Substitutions in a nanobody against a cyanobacterial BRK domain-containing protein

The surface that the binder covers is a mixed one: the exposed side of a helix, the loop that follows it, a strand edge leading into a proline-rich loop, and small contributions from a second strand and a distant loop. It belongs to a BRK domain-containing protein from Cyanophyceae, and the sequence used may be only one domain of it. The binder is a nanobody of 125 residues. Every structure and every outcome described here is computed by a structure prediction model; none has been measured in an assay.

Target sequence: MTVVSIGVQGAYTWESYETNLQKLKDWLEQHPEYEVVGPPRRLFYNSPMTPESIKMSEVQIAIALNFPQSPLM

Starting nanobody sequence: QVQLQESGGGLVQAGGSLRLSCAASGRTSSIGTMGWFRKAPGKEREFVAAILYNLDSIYYADSVKGRFAFSRDNAKNTVYLQMNSLKPEDTAVYYCVAGERSSLRLREPEFYDYWGQGTQVTVSS

Modelled complex:
């Protein structure tokens, strides 16, 4: 399974998620050959008790290669 | 396989509001994107707004941001376009569109597999 992803250090806030998700969406706009095959995923690597400055997470979008259809006239 | 039916168009004065609806029927589970285009006489079809379901993300043309609001009712396979602060330049036939592919080529009319018959929106001064 192919993903596009970005690793994130810091607190697990909604703002951080949205910011990094937007970076992935911007990348995908430049790569129309890919189809998005599922909803965005967030992976949390640390417990809630871990100090926020060292928390690690990841934002992923699952993709597949989507060949262009025949051009429409 | 998919039929789209628009409703809610009409005549409205500048500054007014309209709400467009589009109901999808047929093989609606195959829809990855859904949205709106518009065509004014003498102009090419213009992207208005669309959703990419897999990202739960809504995209707007710059000319309508802040005035139009896209929403959906998944239980009814219906999308809506709330059009506020309408201007004469918003006058057009509005088309509901749907595509099976889930990519960010949402602004290209050739991307969409299904088109409704259109509903007229006329904004007078």

Both chains are numbered sequentially as shown, so the nanobody numbers do not follow an antibody numbering scheme.

On the target, the helix offers K25, L28 and E29, and the loop after it offers P32. The strand supplies Y34, E35 and V36, and the next loop supplies V37, G38, P39 and P40. I61 and N66 complete the patch. It is therefore largely nonpolar, with a positive charge at K25 and negative charges at E29 and E35. The starting nanobody meets it with CDR2 and CDR3. In CDR2, L55 packs against the target's K25, V36, P40 and I61, N54 hydrogen-bonds to the backbone of V36, and S57 hydrogen-bonds to K25. In CDR3, S102 pairs backbone to backbone with V36, L104 lies against the helix, and R105 rests on P32. This design is the first baseline, and each candidate is compared with the baseline of its moment.

The first candidate carries the substitution L104Y, in CDR3. For the L104Y variant, the binding affinity is predicted to improve by a large margin, and the substitution enters the baseline. The leucine it replaces packs on the target's K25, L28 and E29. The tyrosine keeps L28 and E29, gives up K25 and reaches P32, while the neighboring S103 gains a hydrogen bond to N66. A likely reason is that an aromatic ring offers a broad face to the nonpolar L28 and P32, while its hydroxyl tolerates the charged E29 nearby.

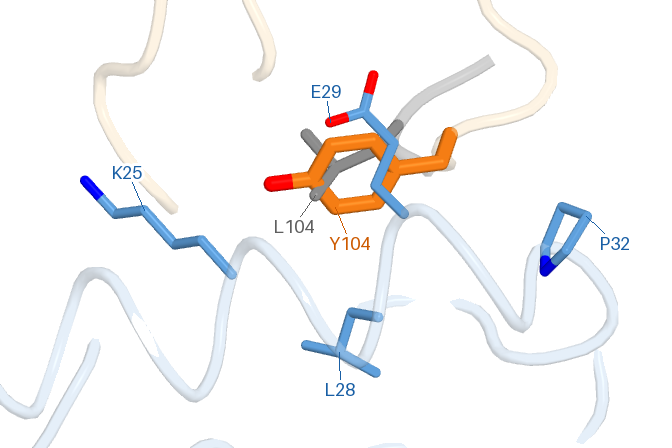
Close-up of L104Y, with the old side chain in gray, the new one in orange and the target's K25, L28, E29 and P32 in blue. Throughout, dashed lines are the polar contacts of just the one model drawn; the text goes by what most predictions agree on, which may be fewer bonds.

The next candidate changes the CDR3 residue two positions earlier, with S102N. The substitution is predicted to leave the complex with the target essentially unchanged, so the baseline stays as it is. The serine pairs with the target's V36 through its backbone and also packs on it, and the asparagine does both in the same way. The one loss is elsewhere, where the binder's N54 no longer packs on V36. The main contact here is made by the backbone, which probably explains why one small, neutral polar side chain can stand in for another.

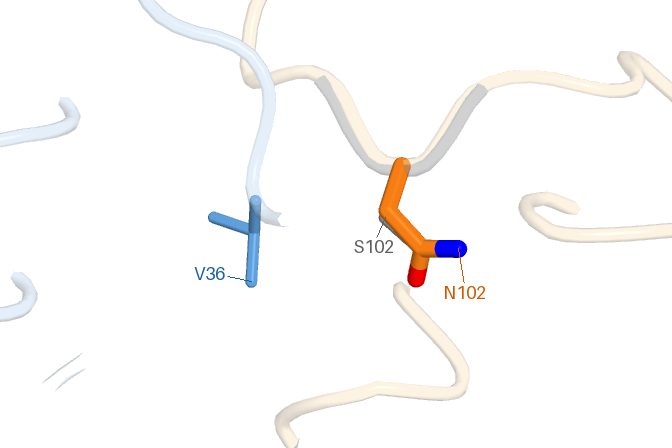
Close-up of S102N, with the target's V36 drawn.

Y104R replaces the newly introduced tyrosine with a long, positively charged side chain. It is predicted to weaken affinity for the target severely, and the baseline keeps Y104. The tyrosine packs on the target's L28, E29 and P32, whereas the arginine has no position that the model places with confidence. Opposite charge at E29 might have been expected to help. The inference is that it does not make up for the aromatic surface lost beside L28 and P32.

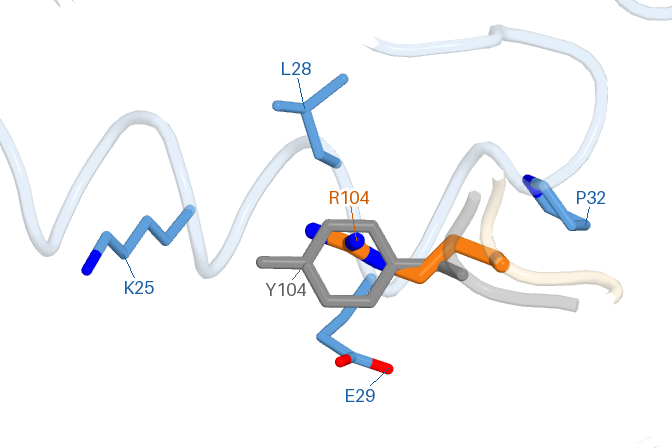
Close-up of Y104R, with the target's K25, L28, E29 and P32 drawn.

F111Y adds a single hydroxyl group to a phenylalanine near the end of CDR3. For the F111Y variant, the binding affinity is predicted to decline, and the substitution is dropped. Neither the phenylalanine nor the tyrosine has a lasting contact with the target, so the interface contacts do not explain the result. One possibility is that the phenylalanine sits in a nonpolar setting within the nanobody itself, where an added polar group is unwelcome.

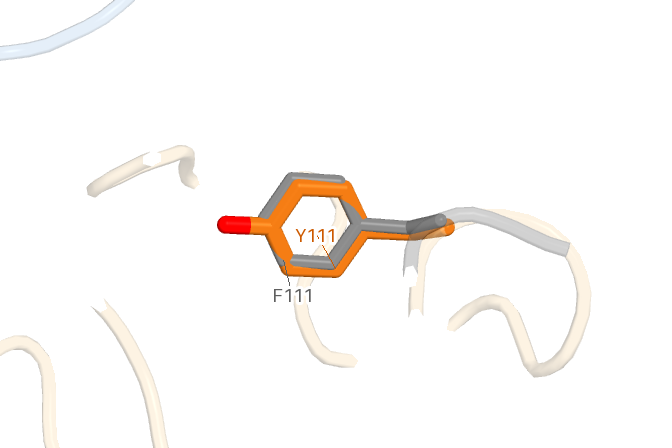
Close-up of F111Y, where no target residue is close enough to be drawn.

N54Y moves to CDR2 and exchanges a small polar side chain for a large aromatic one. The substitution is predicted to stabilize the complex with the target, and it joins L104Y in the baseline. The asparagine hydrogen-bonds to the backbone of the target's V36 and packs on V36 and G38. The tyrosine gives up that hydrogen bond but spreads over V36, V37, G38 and P39. The hydrogen bond from the binder's S103 to N66 also disappears. The gain in nonpolar and aromatic contact along this proline-containing loop plausibly outweighs both losses.

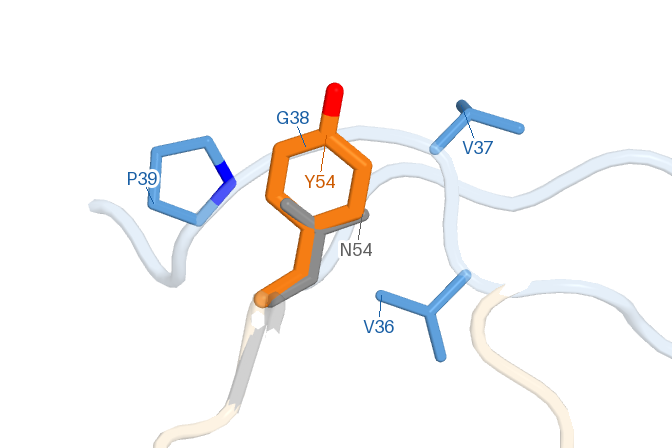
Close-up of N54Y, with the target's V36, V37, G38 and P39 drawn.

R101K keeps the positive charge at the start of the CDR3 contact region but changes the group that carries it. It is predicted to leave affinity for the target about as it is, and the baseline retains R101. The arginine packs on the target's E35 and hydrogen-bonds to N66. The lysine preserves both interactions and also packs on N66. With charge and contacts so alike, a similar outcome is unsurprising.

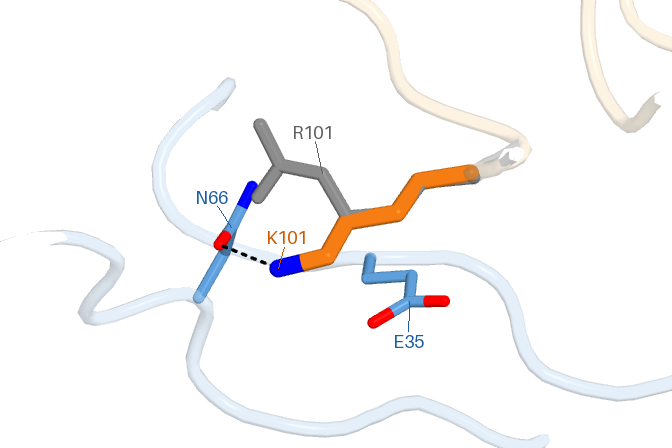
Close-up of R101K, with the target's E35 and N66 drawn.

S57G removes the side chain of a CDR2 serine. For the S57G variant, the binding affinity is predicted to decline, and S57 remains. The serine hydrogen-bonds to the target's K25, while the glycine has no steady contact with the target at all. Loss of that polar interaction is the simplest explanation, although glycine also makes a loop more flexible, and the two effects cannot be separated here.

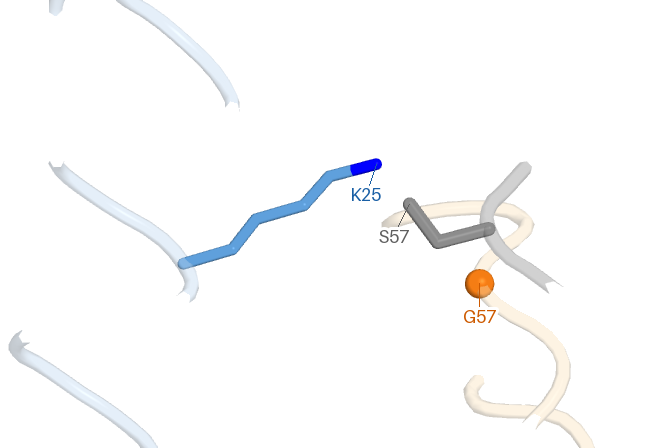
Close-up of S57G, with the target's K25 drawn.

Y104W swaps one aromatic residue for a larger one. The substitution is predicted to destabilize the complex with the target strongly, and Y104 stays in place. On this baseline the tyrosine packs on the target's L28 and E29. The tryptophan keeps both and adds V36, while the binder's Y59 and S103 pick up contacts with E29 and E35. The contact list grows as the prediction worsens, so contacts alone do not account for it. The bulk of tryptophan may be more than this site accommodates comfortably.

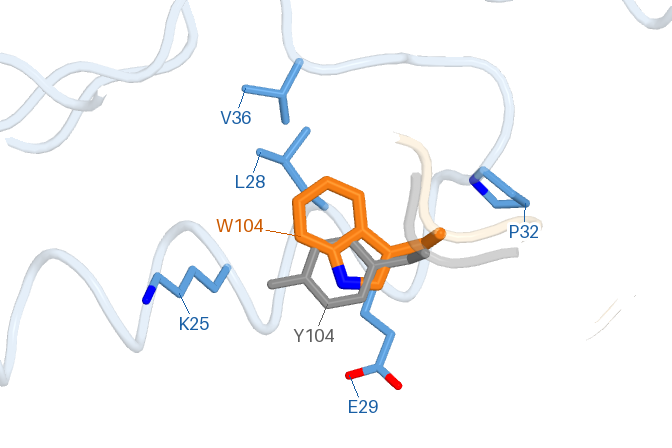
Close-up of Y104W, with the target's K25, L28, E29, P32 and V36 drawn.

S103Y places a large aromatic side chain next to Y104. It is predicted to weaken affinity for the target, and the baseline keeps the serine. S103 makes only slight contact with the target's P32 and Y34, whereas the tyrosine packs on Y34 and E35. More contact again fails to bring a better prediction. A tentative reading is that a small residue suits this crowded stretch of CDR3 better than a bulky one.

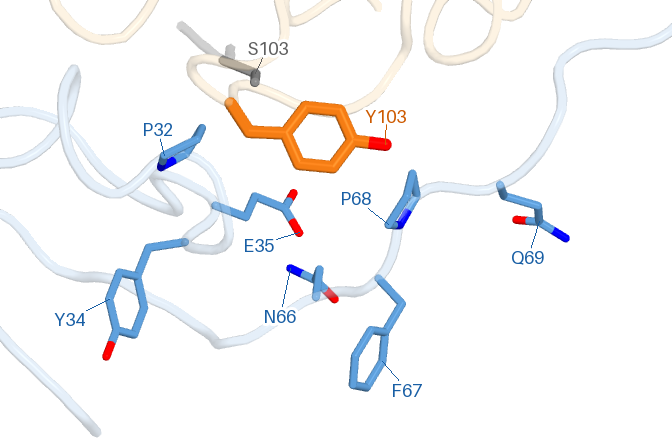
Close-up of S103Y, with the target's P32, Y34, E35, N66, F67, P68 and Q69 drawn.

Y104Q tests a polar, uncharged side chain without a ring. For the Y104Q variant, the binding affinity is predicted to decline, and the tyrosine is retained. The glutamine still packs on the target's L28 and E29 and also touches P32. Elsewhere in the binder, L52 gains contact with V36, Y59 gains contact with E29, and S103 gains a hydrogen bond to N66. Since the residues touched are largely the same, the probable shortfall is in the kind of contact: glutamine has neither the aromatic ring nor the nonpolar surface of tyrosine.

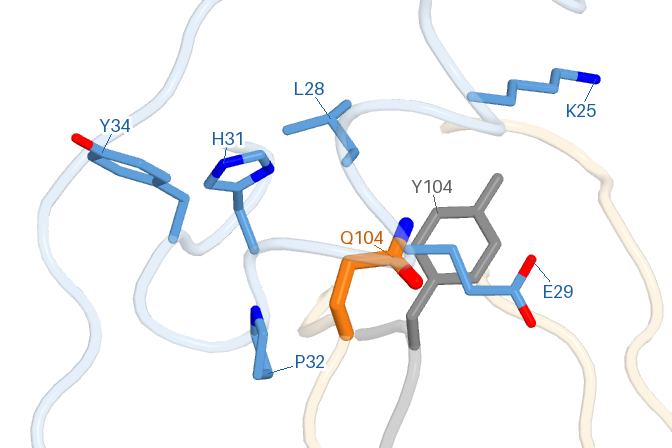
Close-up of Y104Q, with the target's K25, L28, E29, H31, P32 and Y34 drawn.

S102E introduces a negative charge at a CDR3 position where the backbone makes the main contact. The substitution is predicted to stabilize the complex with the target, and it is carried forward alongside L104Y and N54Y. The glutamate keeps the serine's backbone pairing with the target's V36 and its packing on the same residue. The listed change is next door, where the side chain of S103 now hydrogen-bonds to the backbone of P32. The contacts of residue 102 itself therefore do not explain the gain. Because neutral asparagine brought no change here on an earlier baseline, the charge of glutamate may matter, but this remains a guess.

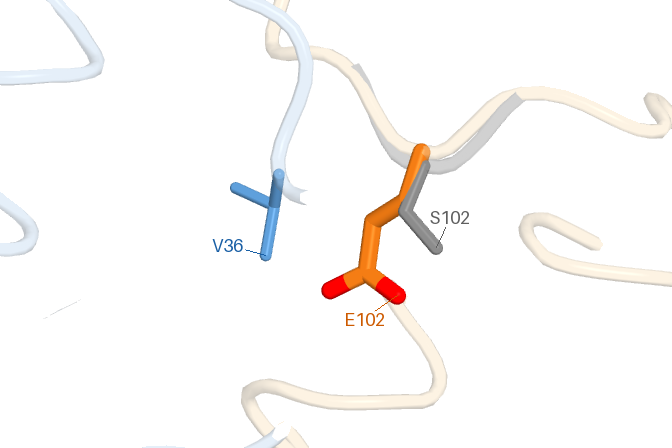
Close-up of S102E, with the target's V36 drawn.

S57R puts a long, positively charged side chain where CDR2 has its small serine. It is predicted to weaken affinity for the target severely, and S57 is kept. The serine's hydrogen bond to the target's K25 is lost, and the arginine makes only marginal contact with Q22 and K25. Bringing a positive charge close to a lysine is expected to be unfavorable, and the added size may compound the problem.

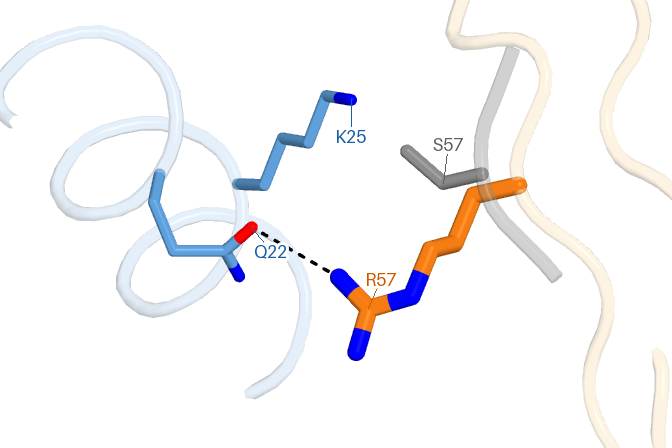
Close-up of S57R, with the target's Q22 and K25 drawn.

S103N enlarges the serine modestly while keeping it polar and neutral. For the S103N variant, the binding affinity is predicted to hold steady, and the baseline does not change. The serine's hydrogen bond to the backbone of the target's P32 is gone, leaving the asparagine in light contact with P32, Y34 and E35. The lack of any clear penalty suggests that this hydrogen bond contributes little to the prediction.

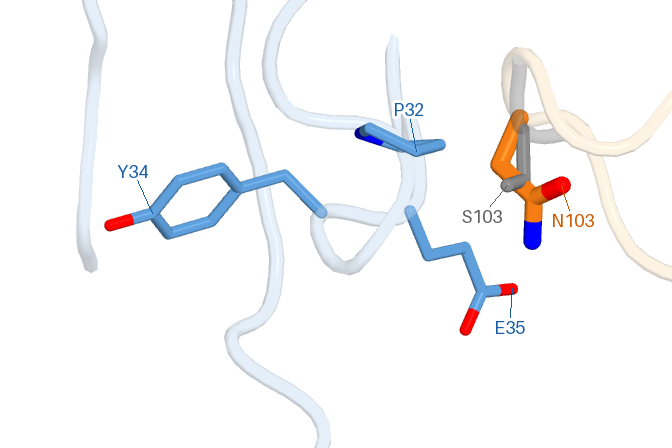
Close-up of S103N, with the target's P32, Y34 and E35 drawn.

R101K returns, now on a baseline that contains E102. The substitution is predicted to leave the complex with the target much as it was, and R101 stays. As before, the lysine packs on the target's E35 and N66 and hydrogen-bonds to N66, matching the arginine's interactions and adding slightly to them. The hydrogen bond from S103 to the backbone of P32 is lost, again without a clear cost. The two positively charged residues appear interchangeable on either baseline.

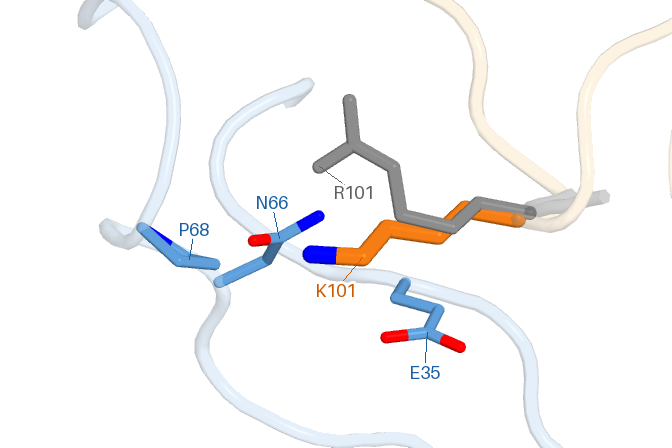
Close-up of R101K, with the target's E35, N66 and P68 drawn.

R101S goes further and removes the charge and most of the side chain's length. It is predicted to leave affinity for the target roughly as is, and the baseline still carries R101. The serine continues to pack on the target's E35 but no longer hydrogen-bonds to N66. Neither the positive charge nor that hydrogen bond therefore seems to be essential to the predicted binding.

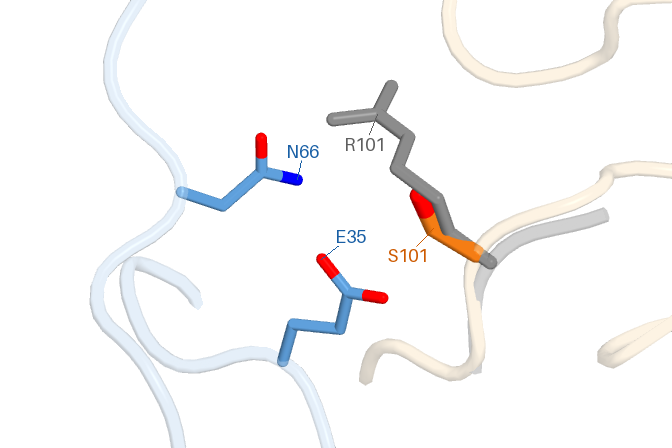
Close-up of R101S, with the target's E35 and N66 drawn.

L55M exchanges one nonpolar side chain for another at the center of the CDR2 contact. For the L55M variant, the binding affinity is predicted to decline, and L55 remains. Both residues hydrogen-bond to the target's K25 through the binder's backbone, and both pack on K25, V36, P40 and I61. The contacts are the same and so leave the decline unexplained. Leucine's compact, branched shape may fill the site better than the more flexible methionine.

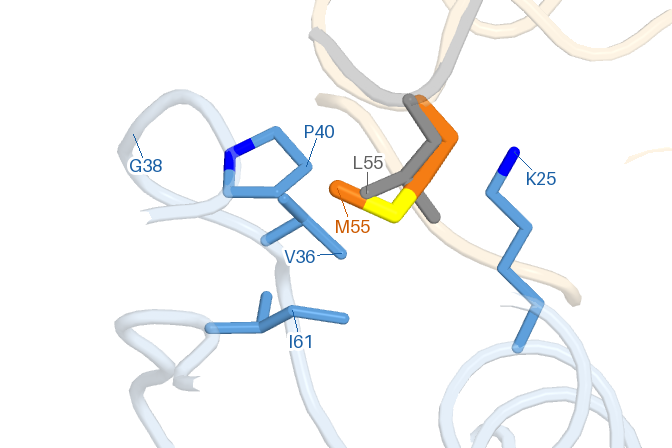
Close-up of L55M, with the target's K25, V36, G38, P40 and I61 drawn.

S103Y is examined on the baseline that includes E102. The substitution is predicted to destabilize the complex with the target, and S103 is retained. The serine's hydrogen bond to the backbone of the target's P32 gives way to packing on E33, Y34 and E35 and a hydrogen bond to N66. The tyrosine thus gains several contacts and still falls short, as it does without E102. Size remains the likeliest objection, since the smaller asparagine is tolerated.

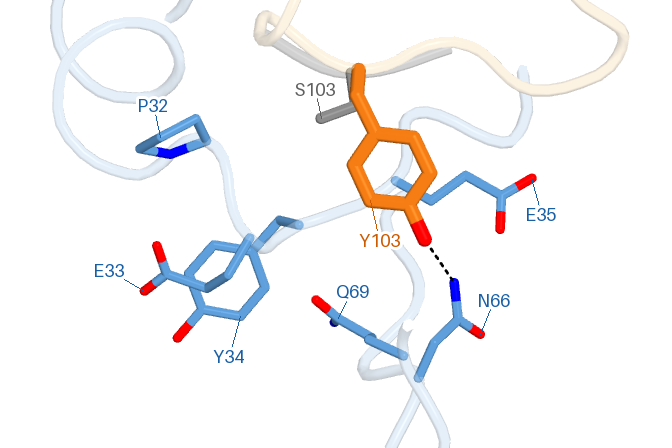
Close-up of S103Y, with the target's P32, E33, Y34, E35, N66 and Q69 drawn.

Y104W is likewise placed on the baseline with E102. It is predicted to weaken affinity for the target, though less drastically than on the earlier baseline, and Y104 is kept. The tyrosine packs on the target's L28, E29 and P32. The tryptophan loses P32 and takes up K25 and V36 beside L28 and E29. Around it, Y59 packs on E29, and S103 packs on E35 and trades its hydrogen bond to the backbone of P32 for one to N66. Additional contacts once more do not rescue the larger ring, which is consistent with a limit on size.

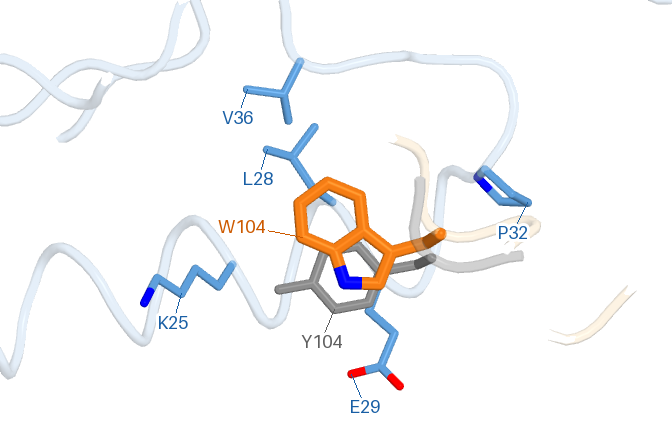
Close-up of Y104W, with the target's K25, L28, E29, P32 and V36 drawn.

The best design overall is the baseline that combines L104Y, N54Y and S102E. It is predicted to bind far better than the starting nanobody, although confidence in its modelled interface is only moderate.

Sequence of the best design: QVQLQESGGGLVQAGGSLRLSCAASGRTSSIGTMGWFRKAPGKEREFVAAILYYLDSIYYADSVKGRFAFSRDNAKNTVYLQMNSLKPEDTAVYYCVAGERESYRLREPEFYDYWGQGTQVTVSS

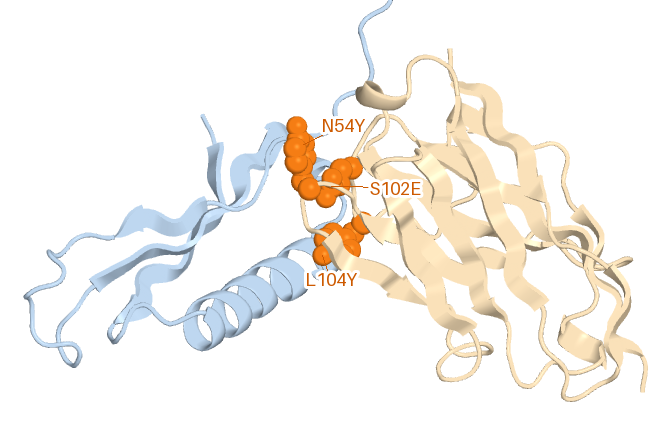
The whole final complex, with the target in pale blue, the binder in pale orange and the side chains that differ from the start as orange spheres.

Taken together, the predictions favor a binder that lays nonpolar and aromatic side chains on this target and uses small polar ones where space or charge is limiting. Position 104 matters most clearly. Tyrosine is favored there, against the target's L28, E29 and P32, over leucine, glutamine, arginine and tryptophan, so the site appears to want an aromatic ring of moderate size. At position 54, tyrosine is favored over asparagine because, it seems, broad contact with V36, V37, G38 and P39 is worth more than one hydrogen bond. At position 55, leucine is preferred to methionine against K25, V36, P40 and I61, for reasons the contacts do not reveal.

Position 57 calls for a small side chain that can hydrogen-bond to the target's K25. Removing it is unfavorable, and a positive charge there is worse. At position 102, the backbone pairing with V36 persists in every variant, and glutamate is favored over serine, while asparagine offers no evident advantage. Position 103 is best kept small and polar: serine and asparagine are predicted to be equivalent, and tyrosine is unfavorable on both baselines tried. Position 101 is permissive, since arginine, lysine and serine give similar predictions. F111 is better left alone even though it has no steady contact with the target.

Two further contacts in the best design, R105 packing on the target's P32 and R107 forming a salt bridge with E29, are modelled but untested by substitution, so their importance is open. The broader caution is that a longer list of contacts is not a reliable sign of a better design: larger side chains at positions 103 and 104 gain contacts and are still predicted to bind less well.